Designing a two-helix binder against an IS200/IS605 family transposase

Our target is an IS200/IS605 family transposase from an Acidobacteriota bacterium, possibly just one domain of it. Enzymes of this family move pieces of DNA around as single strands. Every structure here is a computer model, and every verdict on binding is a prediction drawn from how good that modelled interface looks; nothing has been measured.

The target sequence is: MSESFTNLLYHIIFSTKDRRPLITSVYEPRLYEYIGGTIRGTGGIALSINGAEDHVHLLAKLRPDRALSDVLRDLKCNASGWMHDVFPEVRDFSWQRGYGAFTVSESHVEEVQRYLKFQKEHHSADFISGGIRSIPEG

The binder is a small protein of 66 residues, and it begins as: SKEEEIKKLKKAIKALEENLKEAKEMLKETDEKDEDQRFILEIFIETFKRWIKGFKKRLKEVENEQ

Structure prediction before any mutation:
Amino acid sequence: MSESFTNLLYHIIFSTKDRRPLITSVYEPRLYEYIGGTIRGTGGIALSINGAEDHVHLLAKLRPDRALSDVLRDLKCNASGWMHDVFPEVRDFSWQRGYGAFTVSESHVEEVQRYLKFQKEHHSADFISGGIRSIPEG
Amino acid sequence: SKEEEIKKLKKAIKALEENLKEAKEMLKETDEKDEDQRFILEIFIETFKRWIKGFKKRLKEVENEQ
Repeated sequence: MSESFTNLLYHIIFSTKDRRPLITSVYEPRLYEYIGGTIRGTGGIALSINGAEDHVHLLAKLRPDRALSDVLRDLKCNASGWMHDVFPEVRDFSWQRGYGAFTVSESHVEEVQRYLKFQKEHHSADFISGGIRSIPEG
Repeated sequence: SKEEEIKKLKKAIKALEENLKEAKEMLKETDEKDEDQRFILEIFIETFKRWIKGFKKRLKEVENEQ
């Protein structure tokens, strides 16, 4: 298969139900690790996972023989179940229905990965400074 | 080479500008009651705008390294 066909990359965003800020620093590393493992289990590759307390940016290569909607439905279902099993204090954790996705060209994937990492670091710094007065992410 | 990097950056900027245009049009077509889809699209729009700005800044830097 050509690299272009099998190398379709997606930038995917999905959010917590009602945009609740549930993905705190306590849970985020474990949740992101679980998401990456789940994507790998489907035969895909998670190149980058980042976000905020109420949503996730996922940059991933996914298999062409599975519908994106099916992969994400299963991912979100498994992730919420895993969160409930591992962190009993967040039994009300759930995802909002739906997601957004845009394809990413192989020609700029490294820059997209860099900006996804940079985006997270800026959000953390804003919280430390009290962030209410500043809106650096426009 | 520098010429190759410039070509890659220009292609990335063009691709991001097309994605931004598409996201904005999708937002216009999204029902105002569908607040969750609108939220996701607004995140994409903000993200694409920021990435475009960053890629354009990098492009100027590479061009000035000649």

Two of its helices meet the target. Helix 2 does most of the work. Its F44 lies in the middle, against the target's H11, I12, I13, G100, A101 and F102, a patch made largely of strand residues. Around it, I40 touches the target's I13 and Y99, I43 touches I13 and H55, and F48 rests on F102. At one end, F39 covers the target's S15 and R19, while D36 hydrogen-bonds to Q96. Towards the other, W51 and F55 reach a target helix around V112 and Y115. Helix 1 adds a lighter touch: A12 on the target's H108, and N19, E22 and A23 on F102. The question throughout is which of these side chains can change. Each variant is judged against the best design so far, which I'll call the parent.

The first variant is A12L/T47Y, one mutation on each helix. It is inferior by the score, so the parent stays. Yet both residues gain contacts. L12 keeps H108 and adds the target's E111 and V112, while Y47, where threonine touched only H57, now meets I13, H57 and I128 and hydrogen-bonds to H55. The binder also shifts, and its E5 ends up near the target's E111, negative beside negative. That may cost something, but the contacts don't really explain the result.

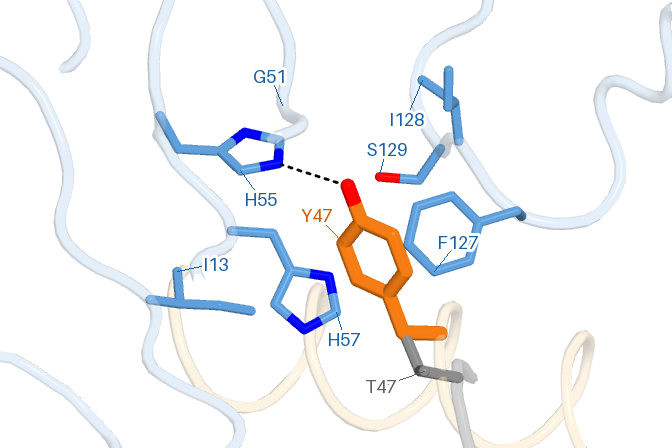
Close-up of T47Y, with the old side chain in gray, the new one in orange and the target's residues, among them H55, H57 and I128, in blue. The close-ups each come from a single predicted structure, whose polar contacts are dashed; the description keeps to bonds found in a majority of the models.

Next comes F39M/F55Y, at the two ends of the helix 2 contact surface. This one is also expected to hurt, and the parent is unchanged. M39 trades the target's S15 for D18 and Q96 while keeping R19. Y55 keeps Y115, gains a hydrogen bond to its backbone, and swaps E111 for F118. The pose moves, and I40 loses the target's I13. A plausible reading is that the new contacts at the ends don't repay that loss nearer the middle.

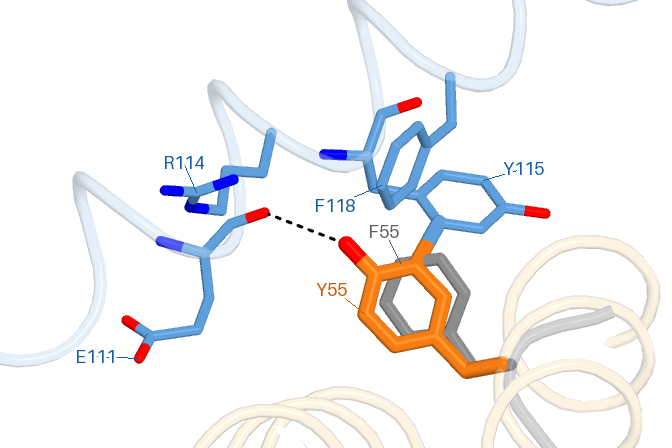
Close-up of F55Y, with the old binder laid onto the new pose and the target's E111, R114, Y115 and F118 drawn.

Now F39Q/W51V, again one mutation towards each end. By the score it is far inferior, and we keep the parent. Q39 holds on to the target's R19 and hydrogen-bonds to the backbone of T16. V51 keeps only Y115, where the tryptophan also covered H11, V112 and L116. Elsewhere E46 forms a salt bridge with the target's R19, but I40 loses I13 and A23 loses F102. Valine is much smaller than tryptophan, so lost coverage probably contributes, though the two mutations can't be separated.

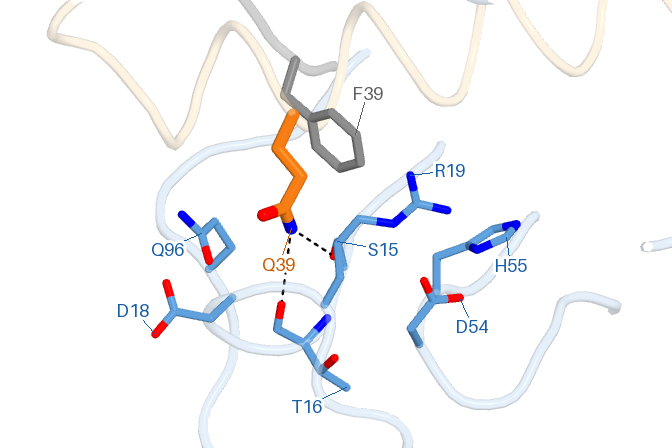
Close-up of F39Q, with the target's S15, T16, R19, Q96 and others drawn.

The fourth variant, F39L/I40L/I43V, reshapes three neighbouring greasy residues without making any of them polar. The prediction is much worse than for the parent, which stays in place. L39 touches the target's D18, R19 and Q96; L40 keeps Y99 but exchanges I13 for F14 and G98; V43 still reaches I13 and H55 and adds R19. The damage shows next door, where the unmutated F44 loses H11 and I12 as the pose shifts. So staying hydrophobic is not enough here; the shape of these side chains probably matters too.

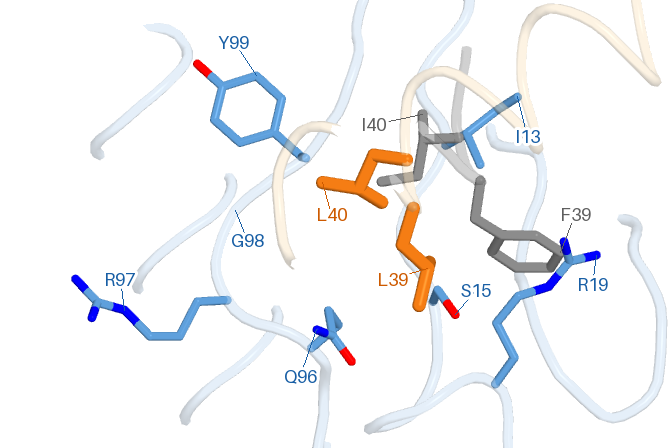
Close-up of F39L and I40L, with the target's I13, R19, Q96, Y99 and others drawn.

E22T/F39Y/F44D follows, with one mutation on helix 1 and two on helix 2. It lands far below the parent by the score and is dropped. T22 still touches the target's F102. Y39 keeps S15 and R19 and gains a hydrogen bond to D54. D44, however, retains only I13 and F102 of the six target residues that the phenylalanine covered. A charged side chain on a largely hydrophobic patch is a likely culprit, although three mutations arrive together.

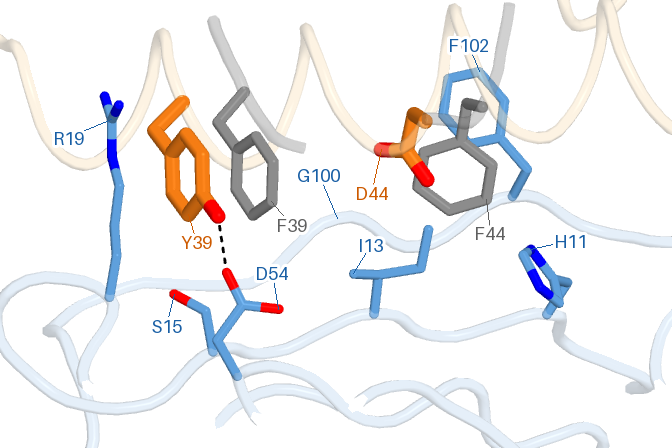
Close-up of F39Y and F44D, with the target's I13, R19, D54, F102 and others drawn.

In E22D/E46Y/F48N, two of the mutated positions sit on F102 and the third, E46, has no steady contact in the parent. The variant is expected to hurt badly, so the parent carries on. Y46 does find new partners, the target's D126 and F127. But D22 has only a marginal contact with F102, and N48 has no steady contact at all. Small polar side chains probably make poor substitutes against an aromatic ring, and F44 loses I12 as well.

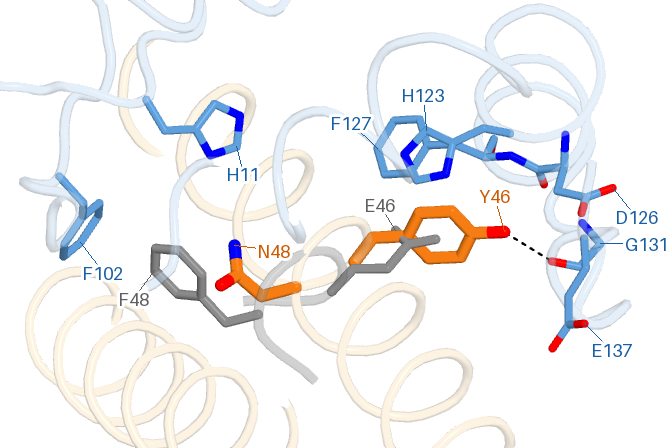
Close-up of E46Y and F48N, with the target's F102, D126, F127 and others drawn.

F44I/W51Y changes two large aromatics on helix 2. By the score it is far inferior, and the parent remains. Y51 looks respectable: it keeps the target's H11, V112 and Y115, gains F102, and hydrogen-bonds to H11. I44 is another matter, grazing only I13 and G100. Meanwhile E22 and A23 both come away from F102. Isoleucine is smaller than phenylalanine and has no ring, which may leave the middle of the interface underfilled.

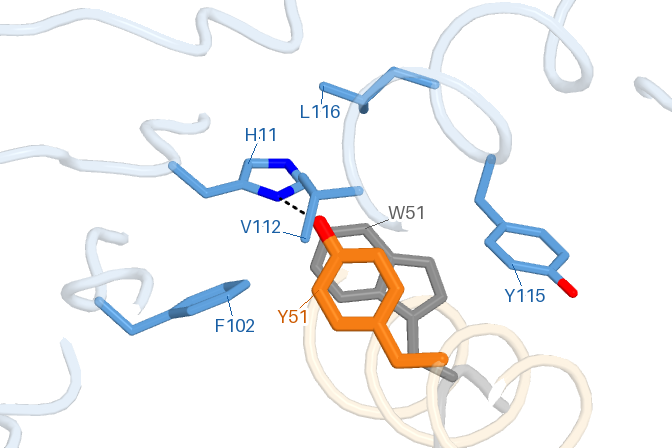
Close-up of W51Y, with the target's H11, F102, V112, Y115 and L116 drawn.

The next variant is A12V/F48L, one small change of size on each helix. It too scores far below the parent, and neither mutation is kept. V12 rests on the target's H108 just as alanine did. L48 has no steady contact, where the phenylalanine sat on F102, and F44 loses I12 in the shifted pose. Leucine is hydrophobic but not aromatic, and perhaps that is too little for this spot. Still, the pair was tested together.

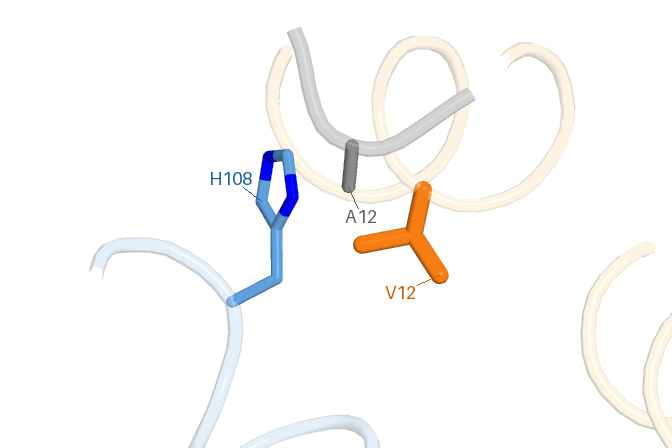
Close-up of A12V, with the target's H108 drawn.

K11S/L41W/W51M puts one mutation on helix 1 and two on helix 2. This variant is superior by the score, and it becomes the new parent. S11 hydrogen-bonds to the target's H108, where lysine only brushed S107. W41 settles on G100 and F102, where leucine had no steady contact. M51 gives up H11 and L116 but keeps V112 and Y115. Besides this, Q37 now hydrogen-bonds to the backbone of the target's Y99, and F39 reaches D54. Added aromatic surface beside F102 is an attractive explanation, but the three mutations can't be ranked.

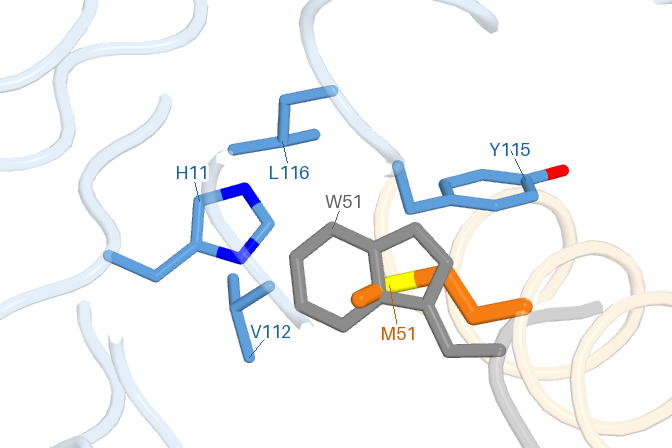
Close-up of W51M, with the target's H11, V112, Y115 and L116 drawn.

From this parent we take S11A/A12V/A15V, all on helix 1 near the target's H108. The score hardly moves, and the parent is retained. A11 loses the serine's hydrogen bond and only skims H108. V12 keeps its contact there, and V15 stays as marginal as the alanine was. F55 also loses Y115. This edge of the interface seems tolerant, presumably because each contact on it is small.

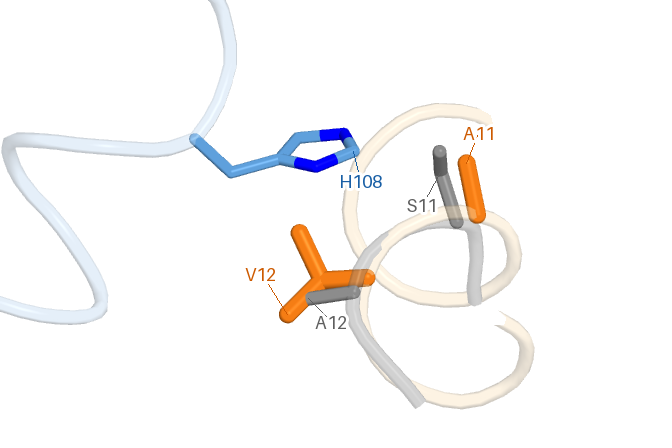
Close-up of S11A and A12V, with the target's H108 drawn.

E22I/F44I/F55N touches helix 1 once and helix 2 twice. It is predicted to be far worse, so the parent holds. I22 still sits on the target's F102. I44 keeps I13, G100 and F102 but loses H11, I12 and A101. N55 barely meets E111 and no longer reaches Y115. I43 also gives up I13. Reduced hydrophobic cover at 44 and 55 is the simplest reading, with no way to divide the blame.

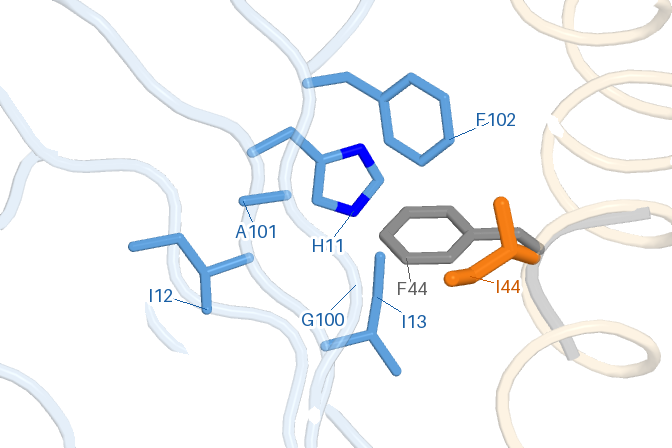
Close-up of F44I, with the target's H11, I12, I13, G100, A101 and F102 drawn.

I40W/E46L enlarges one side chain and removes a charge from another, both on helix 2. The score drops far below the parent's, and the parent stays. On paper W40 gains: it keeps the target's I13, Q96 and Y99 and adds F14, G98 and G100. L46 has no steady contact, as before. But the pose moves, and E22 and A23 both lose F102 while S11 loses its packing on H108. The tryptophan is probably too bulky for this position without displacing helix 1.

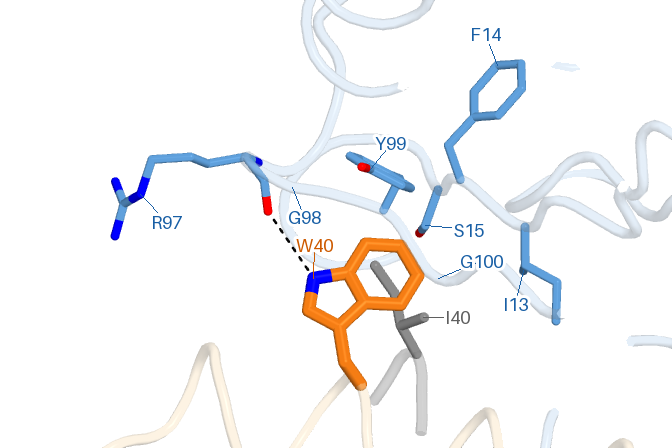
Close-up of I40W, with the target's I13, F14, G98, Y99, G100 and others drawn.

The variant F39H/I43P/F55Y alters three contact residues along helix 2. It is expected to be far inferior, and we return to the parent. Here the model doesn't settle on a placement it trusts, so there are no new contacts to read. What is at stake is the parent's contacts: F39 on the target's S15, R19 and D54, I43 on I13 and H55, and F55 on E111 and Y115. Proline in the middle of a helix tends to disrupt it, which may be part of the trouble.

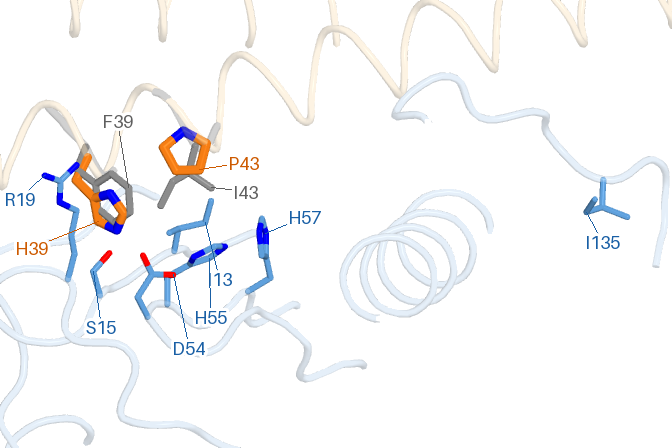
Close-up of F39H and I43P, with the target's I13, S15, R19, D54, H55 and others drawn.

D36F/I40Y brings two aromatics to the end of helix 2 near the target's Q96 and Y99. By the score it is inferior, though not drastically, and the parent is kept. D36 had sat close to D18, negative near negative, and F36 removes that while packing on D18, R19 and Q96. Y40 keeps Y99, adds F14, S15, G98 and G100, and gives up I13 and Q96. The shifted pose costs F39 its contact with D54 and F55 its contact with Y115. The new contacts may simply not cover those losses.

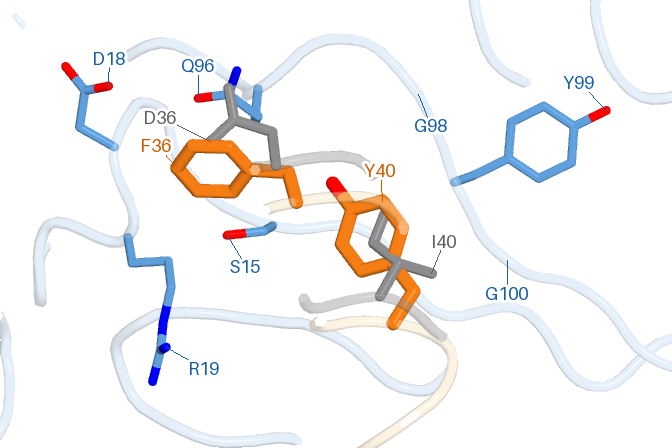
Close-up of D36F and I40Y, with the target's D18, R19, Q96, Y99 and others drawn.

I40A/F44L trims two neighbours at the centre of helix 2. The prediction is far worse, and the parent survives. A40 touches only the target's Y99, losing I13 and Q96. L44 holds I13, G100 and F102 but lets go of H11, I12 and A101. No overall shift of the pose is seen this time, so lost side-chain volume is a reasonable inference.

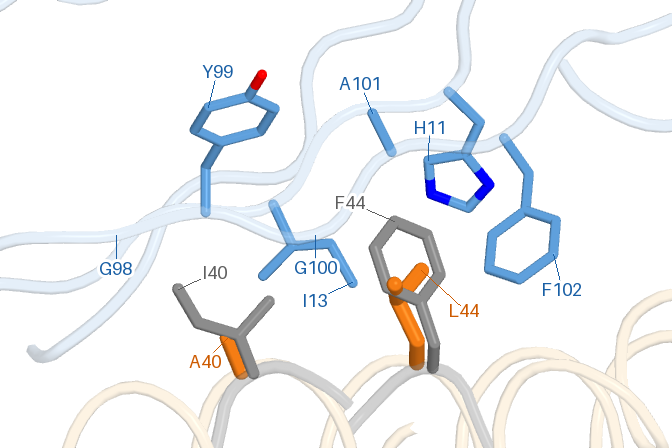
Close-up of I40A and F44L, with the target's H11, I13, Y99, F102 and others drawn.

A15N/D36Q/Q37M changes polarity at three places around the rim. Its score is about level with the parent's, so nothing is carried forward. N15 now packs on the target's H108. Q36 still packs on Q96 and no longer places a negative charge near D18, but the backbone hydrogen bond from position 36 to Q96 is gone. M37 packs on G98 and Y99 in place of glutamine's hydrogen bond to the backbone of Y99. Gains and losses seem to balance.

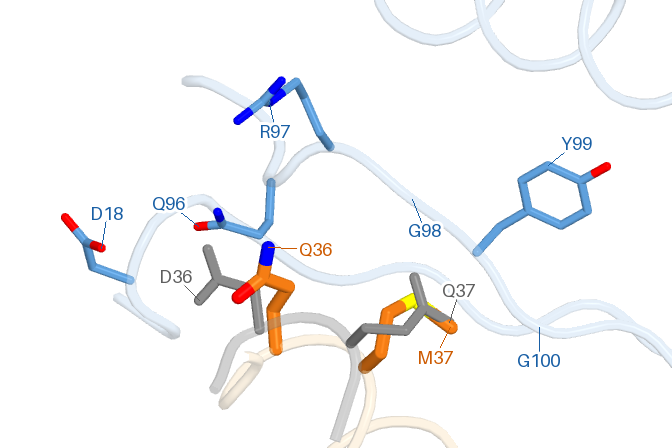
Close-up of D36Q and Q37M, with the target's D18, Q96, G98, Y99 and others drawn.

F44I/E46R comes next, both mutations on helix 2. It is far inferior by the score, and the parent stays. I44 again keeps I13, G100 and F102 and loses H11, I12 and A101. R46 sits close to the target's R19, positive near positive, which is unlikely to help. M51 gains H11, but E22 and A23 come off F102. Either mutation could be responsible.

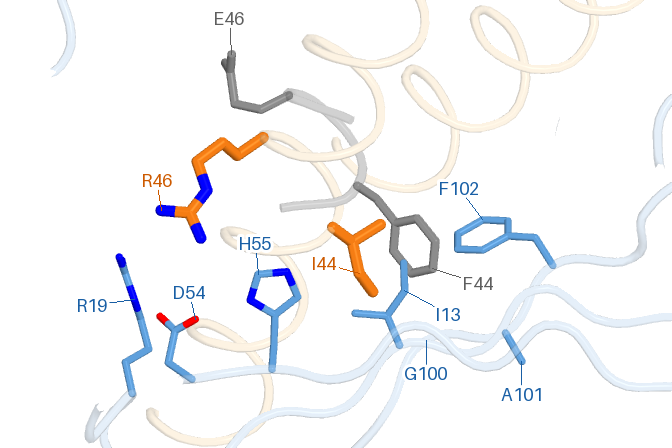
Close-up of F44I and E46R, with the target's I13, R19, F102 and others drawn.

A23I/F44N pairs a larger residue on helix 1 with a polar one on helix 2. It is expected to hurt severely, and the parent remains. I23 stays on the target's F102. N44 keeps only I13. As the pose shifts, S11 and A12 lose H108, and N19 loses F102. Asparagine is small and polar, so it probably can't replace the phenylalanine on this patch, though the bulkier I23 may also play a part.

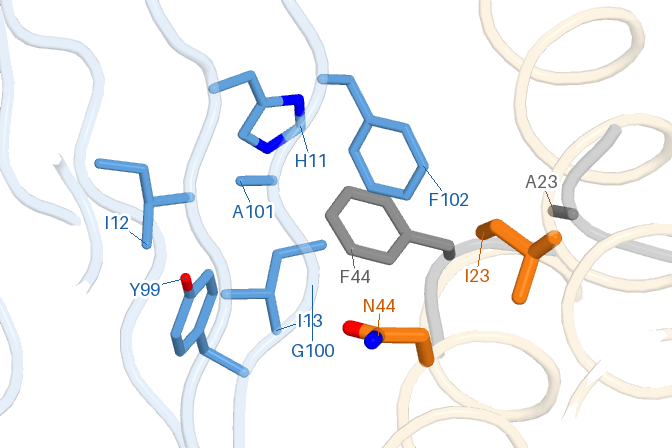
Close-up of A23I and F44N, with the target's H11, I13, G100, F102 and others drawn.

F39Y/F55P changes one aromatic towards each end of helix 2. This variant is superior to its parent by the score, and takes its place. Y39 keeps the target's R19 and D54, loses S15, and adds a hydrogen bond to D54. P55 keeps E111 but gives up Y115. On helix 1, S11 loses H108, while A15 and L16 take up packing there and L16 also meets E111. The tyrosine's polar group beside D54 is a sensible partial reason; the contacts don't show why proline is accepted, and neither mutation was tried alone.

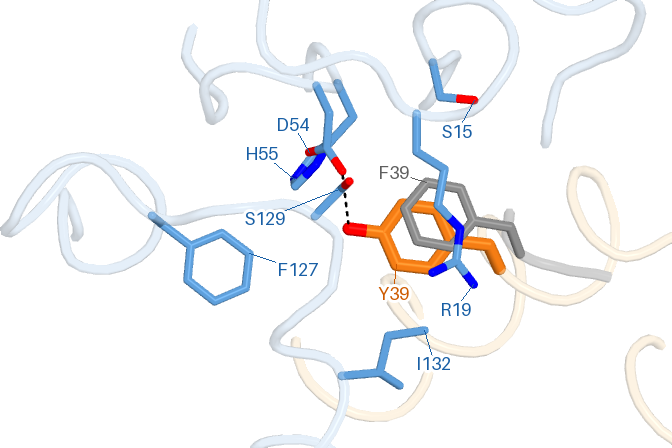
Close-up of F39Y, with the target's S15, R19, D54, H55 and others drawn.

That variant is the best design overall, predicted to be far better than the starting one. It carries K11S, F39Y, L41W, W51M and F55P, and reads: SKEEEIKKLKSAIKALEENLKEAKEMLKETDEKDEDQRYIWEIFIETFKRMIKGPKKRLKEVENEQ

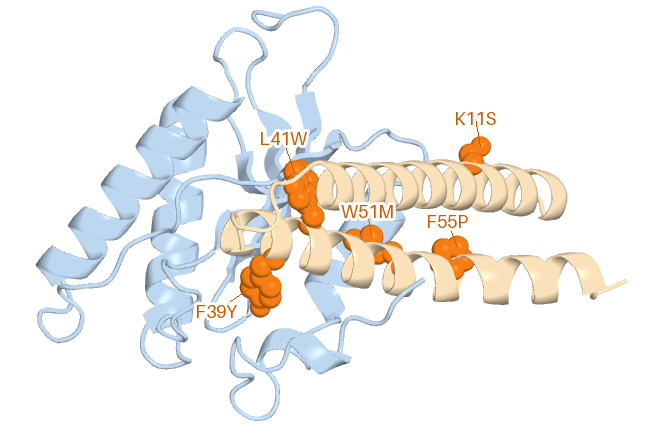
The whole final complex, with the target in pale blue, the binder in pale orange, and the side chains that differ from the start as orange spheres.

So what does this target want from a binder? The predictions favor a large aromatic at the centre, and F44 is the clearest case. Aspartate, isoleucine, leucine and asparagine were all tried there, and every variant carrying one fell far behind, though always with a partner mutation. The final model keeps F44 across the target's H11, I12, I13, G100, A101 and F102.

Beside it, the predictions favor keeping I40 and I43 as isoleucine. Leucine, tryptophan, tyrosine and alanine at 40, and valine and proline at 43, appear only in losing variants, even when they touch more of the target. F48 looks worth keeping on F102, since both asparagine and leucine lost steady contact there. W41 adds a second aromatic on F102, and it comes from a winning set.

Towards the ends, the context matters more. Position 39 seems to suit an aromatic that can also hydrogen-bond to D54, yet F39Y appears in one poor variant, alongside F44D, and one good one. Position 51 accepts methionine on V112 and Y115 in a winning set, while valine and tyrosine appear only in losing ones. At 55, proline is accepted in a winning set, while tyrosine and asparagine are not seen to help.

Around the target's H108 there is more freedom: small changes at 11, 12 and 15 can leave the score about level, as can D36Q with Q37M. What the predictions advise against is polar or undersized residues at the centre, a positive charge near R19, and extra bulk that shifts the whole pose. Counting new contacts is not enough; it pays to check whether F44 and helix 1 have kept theirs.